# Minibinder variants against a GntR family regulator

The target is a GntR family transcriptional regulator from Eubacteriales.

Target sequence: MKKELKNEVGIPKYQQIAADIAYKIVDGTYTEGMKVYARSSIGSRYGVSSETARRAMCVLSDWDVVEVAKNSGVVIKSEDNAKNFLQQHTHMQSIQGLKRNILENVEKQQKATKELYGYLDEVIKKIDNYRSINPFIPYELVITDKTPYLNKTVGSINFWQETFATVIAIRRNGTLIMSPGPEAVFRLNDIVYYTGDEDCPDRVRGFMYPNK

Starting binder: SEREELIVSYAYGAIYGIRYLKQMIKDGISDDKRRRAEKHIRFLRRLLRYLLEQLNASEEFIERVLASV

Folding the sequences together gives this model.
């Protein structure tokens, strides 16, 4: 037995009401010959329009569960027909309920799977963005005596042409060098701040320290 | 502050970098190097705007600097 209306999405409201009334006939709440005074009374009890209540009574009348009187009175006609109505509608509603639940679970799993792939994609993009696309974290290179380019200007060694990196600052003895253009010179223990694409650190290291 | 000094130094570096790359394009370089330089100039312009925003520069000042490079 089902007292509660399951899901409004797959089952029209008037059918839910018809099933509930038929259940009340079967459980003895409404007895054969009992008069239910008006369709508006049914509408008030179920919180629906009188038209929705009328449709519910029409469904029950078509199954000979109730008789609709001329003055909108409703008489309970047959408990056996209420049982037959419920058996048919409960079976169909049980099948449709299972179908709805299966479809809802498939949708939930598909949504969860899409969200998981979205999180994975976000992690990959954050790693790539941190390393290659975050334009605002410069790369660093410490100048050691292992480079052949000590005391040479950035321009004279073709630094950009060889690395596709731009020197944007040099720290020397704790002091930032202002305007590190092509006349800037690499000195021992300088910290060179540079920017470029994600592969430029490898090019810079390979260029500055070719005999590692 | 030390943070502000670093941001100012990076902003000068970006300005100089844009001007240097534009001069290289003007002096003539291969088509491949030109495309790379133009891409890098666009990146340096975004970096420069970001750095000036971190210094709380007005939009008017930022646009004037970007127009000057």

Every structure and outcome here is a computed prediction, with no experimental measurement behind it.

Mutant 1. For the binder carrying Y20→M + A37→S, predicted association is strongly disfavored relative to the starting design, which remains the reference, the best design so far. In the reference, binder Y20 rests against target P182 and binder A37 against target W160. The mutant cannot be placed reliably on the target. Both nonpolar contacts may matter, but their effects cannot be separated.

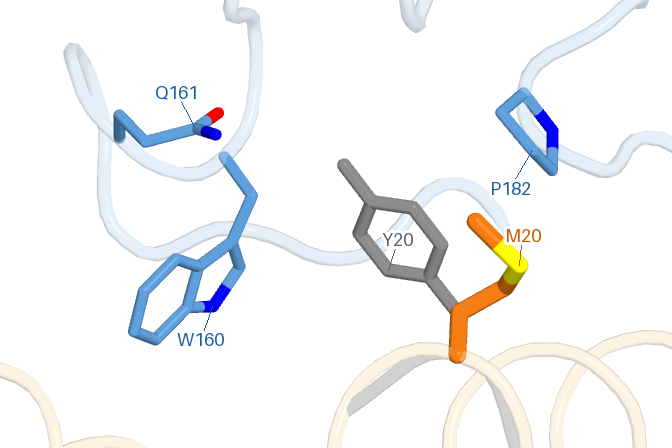
Y20→M, overlaid on the reference pose, with the old side chain gray, the new one orange, and target W160, Q161 and P182 blue. Only one of the repeated predictions is pictured each time, with dashes for its possible hydrogen bonds; some don't hold up in repeat predictions, and the text doesn't count them.

Mutant 2. Y10→M pushes predicted binding upward. On the binder's first helix, tyrosine touches target P138, I168, A169 and Y193, while methionine keeps only P138 and I168. Elsewhere, binder Y16 gains target P180, binder R46 gains target F136, and binder Y50 hydrogen-bonds to target N134, although binder Y12 leaves target M178. A flexible hydrophobic side chain may let both helices settle better. This becomes the reference.

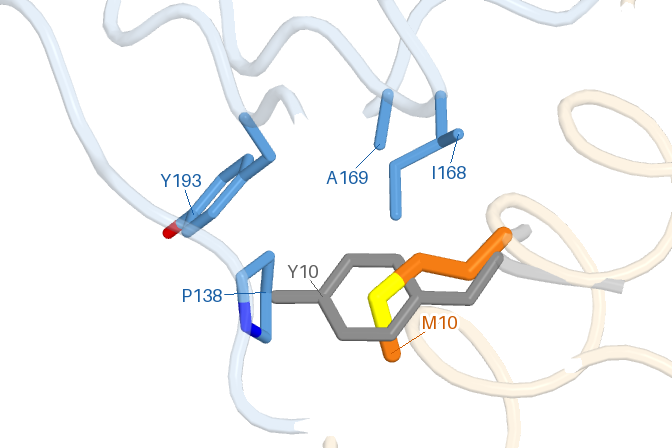
Y10→M beside target P138, I168, A169 and Y193.

Mutant 3. Modeling suggests that, upon M24→H, the binder loses much of its affinity. Methionine lies against target W160 and Q161, whereas histidine offers only a hydrogen bond to Q161. Despite new contacts elsewhere, binder H40 also loses its hydrogen bond to target T166 and its contact with T195. A polar bond seems a poor exchange for hydrophobic cover of the tryptophan.

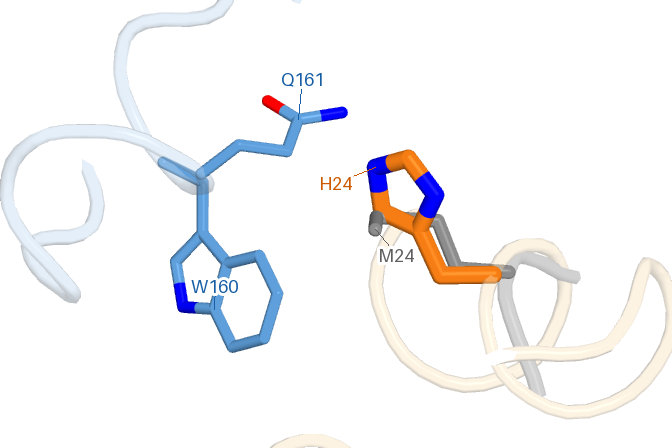
M24→H beside target W160 and Q161.

Mutant 4. Next is A37→L. This binder is predicted to bind far more weakly than the reference. The alanine, on the second helix, sits against target W160, and the mutant has no dependable bound structure. There is probably too little room here for leucine.

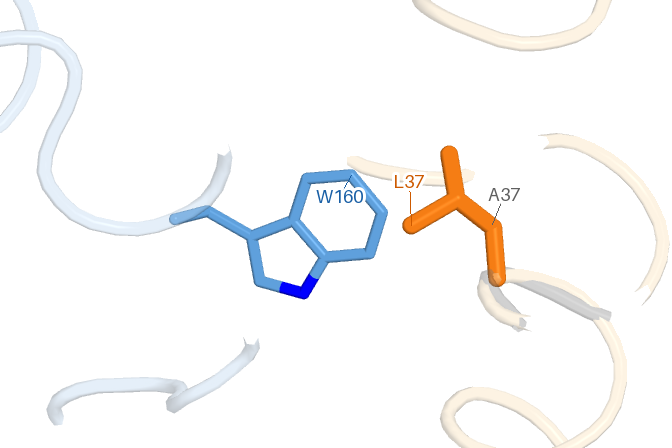
A37→L, overlaid on the reference pose, beside target W160.

Mutant 5. With R36→E + H40→Y in place, the target is expected to be engaged far worse. In the reference, binder R36 touches target W160 and F164 near the like-charged R203, while binder H40 hydrogen-bonds to target T166 and touches T195. The mutant's placement is uncertain. Glutamate should ease the charge repulsion, so suspicion falls on the bulkier tyrosine, but neither mutation is tested alone.

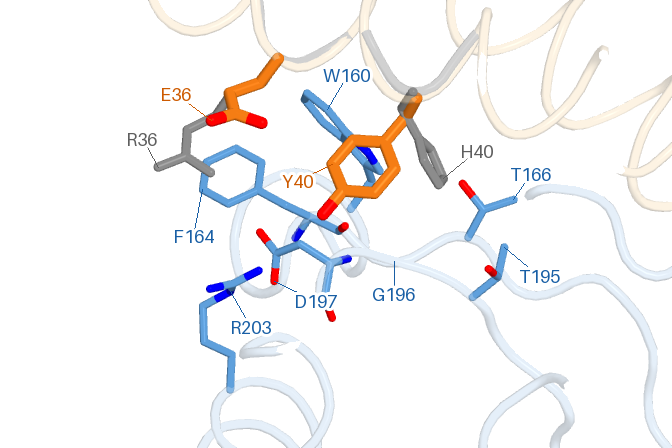
R36→E + H40→Y, overlaid on the reference pose, with target W160, F164, T166, T195 and R203 among the residues drawn.

Mutant 6. For the binder carrying L6→Y + S9→M, computed association is heavily disfavored. Both original residues meet target L176, and binder L6 also reaches target Y193. No trustworthy complex emerges. Two enlarged side chains, about one helical turn apart, may crowd this surface.

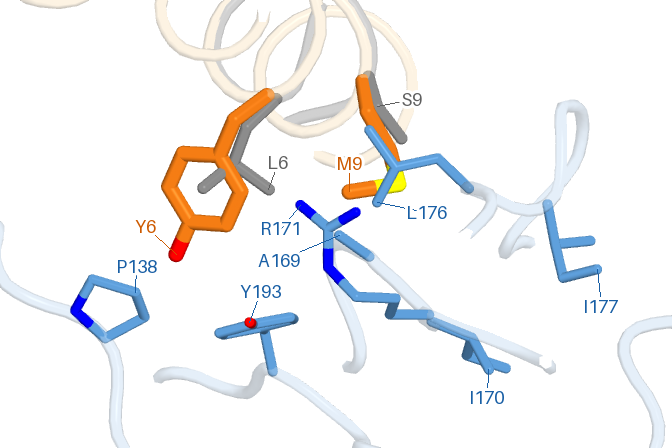
L6→Y + S9→M, overlaid on the reference pose, with target L176, Y193 and their neighbors.

Mutant 7. K33→L pushes predicted binding sharply upward. Lysine touches target W160, whereas leucine lies against target F164. Binder H40 trades target T195 for W160, binder Y16 gains target S179, and binder R36 is no longer close to target R203. Leucine plausibly suits this aromatic patch better than a charged side chain, and reduced repulsion may help. The reference now carries Y10→M + K33→L.

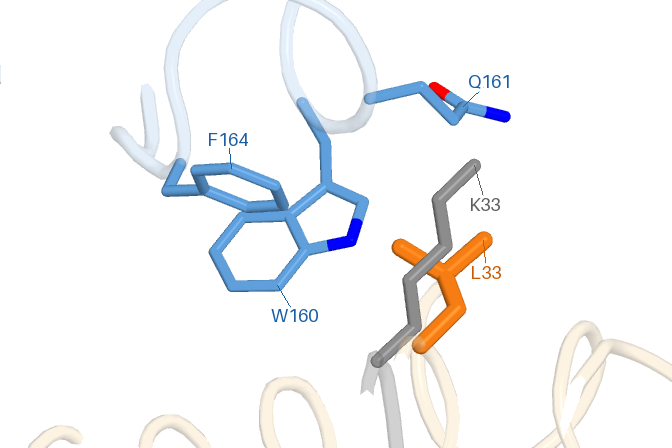
K33→L beside target W160, Q161 and F164.

Mutant 8. Modeling suggests that, upon A37→L + L47→V, affinity falls steeply. In the reference, binder A37 just grazes target W160 and binder L47 rests on target F136. The mutant has no reliable placement. A37→L could account for the loss, as in mutant 4, so little can be concluded about valine.

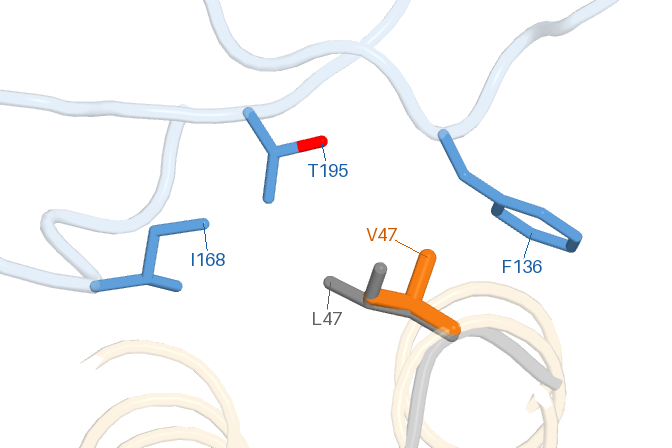
L47→V, overlaid on the reference pose, beside target F136, I168 and T195.

Mutant 9. The mutations are A14→T + Y16→N. This binder is predicted to bind more strongly than the reference. Binder position 14 only brushes target I168 with either side chain. At binder position 16, tyrosine's packing along target S179, P180 and G181 gives way to a hydrogen bond from asparagine to the P180 backbone. A short amide suits a loop's exposed backbone and may explain the gain, though neither mutation is isolated. Both enter the reference.

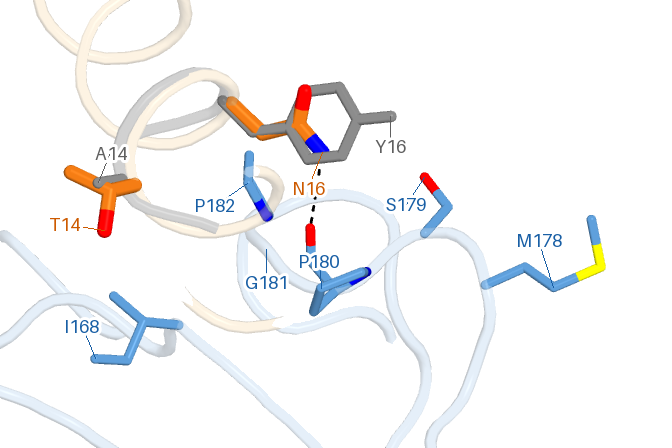
A14→T + Y16→N beside target I168 and the stretch from M178 to P182.

Mutant 10. With L47→A in place, modeled engagement is worse than for the reference. Leucine spans target F136 and T195, while alanine keeps only F136, and binder R46 loses its own contact with that ring. The second helix appears to need a longer hydrophobic side chain here.

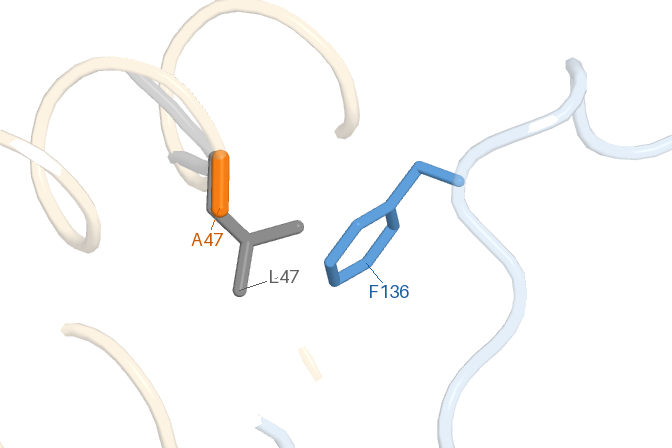
L47→A beside target F136, with the reference binder overlaid on the mutant's pose.

Mutant 11. For the binder carrying R36→P, predicted association is on par with the reference. Arginine leans on target F164, while proline only skims W160 and F164. The arginine contact seems dispensable, although the contacts do not explain why a proline is tolerated in this helix. The reference keeps R36.

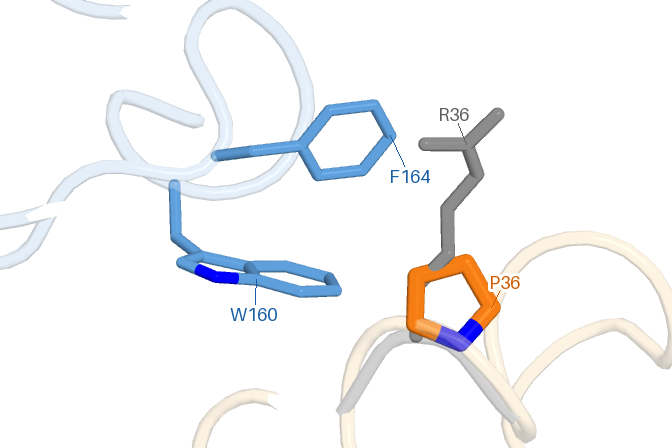
R36→P beside target W160 and F164.

Mutant 12. G13→L pushes predicted binding far downward. This first-helix glycine lies just within reach of target V167, I168 and P180, and the mutant yields no credible bound arrangement. The lack of a side chain probably lets the helix approach the target's strand, which leucine would obstruct.

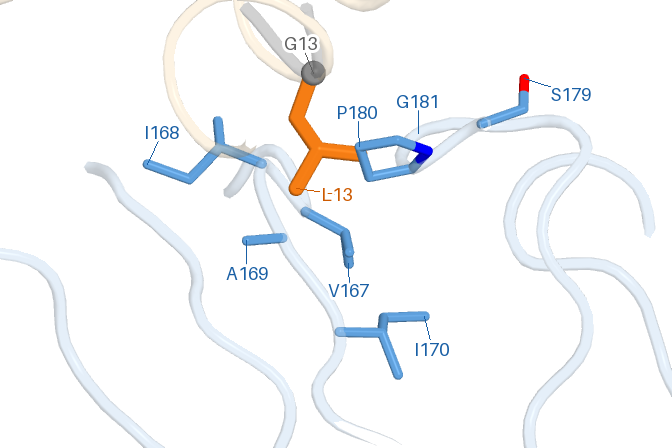
G13→L, overlaid on the reference pose, beside target V167 to I170 and S179 to G181.

Mutant 13. Modeling suggests that, upon L44→H + R46→M, the binder suffers a large loss of affinity. Binder H44 keeps leucine's contact with target T166 and adds a hydrogen bond to T195, and position 46 still touches target F136. However, binder F43 and L47 both leave T195, and binder H40 moves its hydrogen bond from target T166 to W160. A polar ring at position 44 may disrupt its neighbors, though R46→M could contribute.

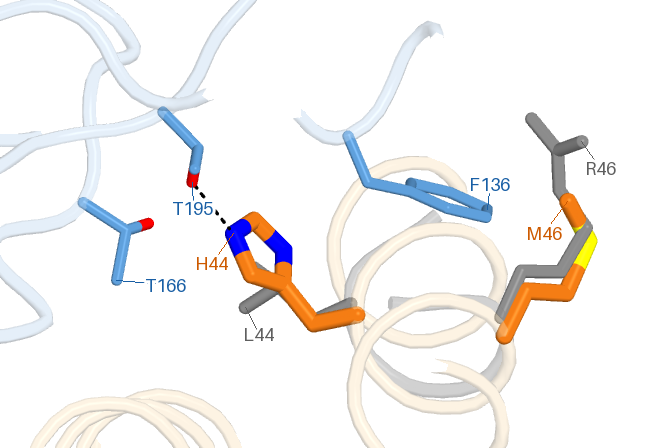
L44→H + R46→M beside target F136, T166 and T195.

Mutant 14. Next is E5→G + M10→V. This binder is expected to bind much more weakly than the reference. Binder position 5 hardly reaches target L176 either way. Valine keeps target I168 but loses P138. Binder L6 also leaves target Y193 and binder L47 leaves target T195, although binder N16 gains a hydrogen bond to the target S179 backbone. Valine may be too short, and glycine may loosen the helix.

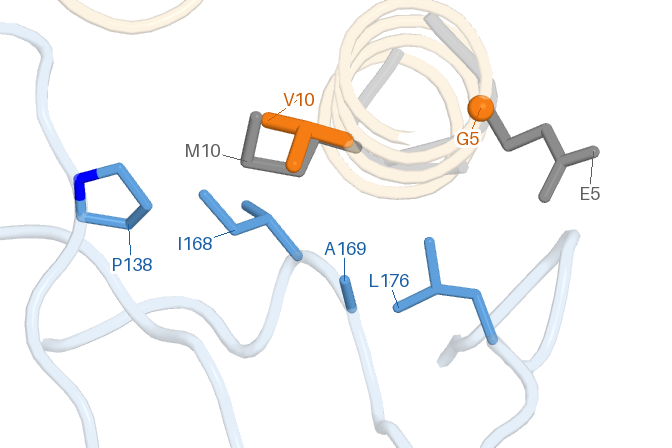
E5→G + M10→V beside target P138, I168, A169 and L176.

Mutant 15. With Y50→H in place, the target is predicted to be engaged about as well as by the reference. Either ring rests against target F136, which suggests that the contact does not require tyrosine. The reference keeps Y50.

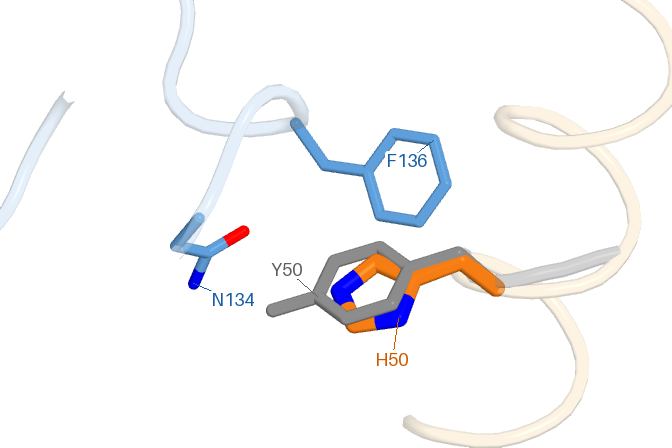
Y50→H beside target N134 and F136.

Mutant 16. For the binder carrying L6→S, computed association is strongly disfavored. Leucine fits against target L176 and Y193, whereas serine makes only glancing contact with R171 and L176. Binder E2 gains a salt bridge to target R171, and binder S9 a hydrogen bond to the target I177 backbone. These polar gains apparently cannot replace the hydrophobic packing.

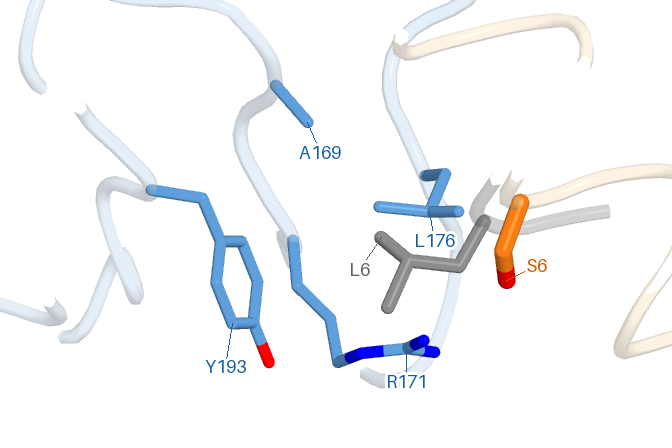
L6→S beside target A169, R171, L176 and Y193.

The best design overall is mutant 9, which carries Y10→M + A14→T + Y16→N + K33→L. It has a confidently modeled interface and is predicted to bind far better than the start.

Final sequence: SEREELIVSMAYGTINGIRYLKQMIKDGISDDLRRRAEKHIRFLRRLLRYLLEQLNASEEFIERVLASV

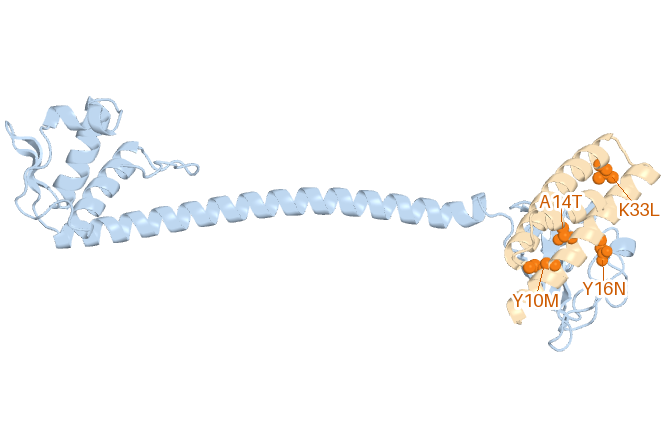
The final complex, with the target pale blue, the binder pale orange, and the side chains that differ from the start as orange spheres.

Against this target, the predictions favor two helices that cover its hydrophobic patches. On the binder's first helix, that means leucine at 6 against target L176 and Y193, flexible methionine at 10 against target P138 and I168, and L21 and M24 over target W160. On the second, it means leucine in place of lysine at 33 against target F164, and leucine at 47 reaching target F136 and T195, alongside binder F43 and L44. Binder position 36 tolerates proline, and position 50 tolerates histidine.

The favored design also has hydrogen bonds from binder N16 to the target P180 backbone and from binder H40 to target T166, though neither position is tested alone. The predictions argue against bulk at binder G13 and A37, and against shortening the leucines at 6 and 47. They also disfavor the polar replacements tried at 6, 24 and probably 44, even when new hydrogen bonds form.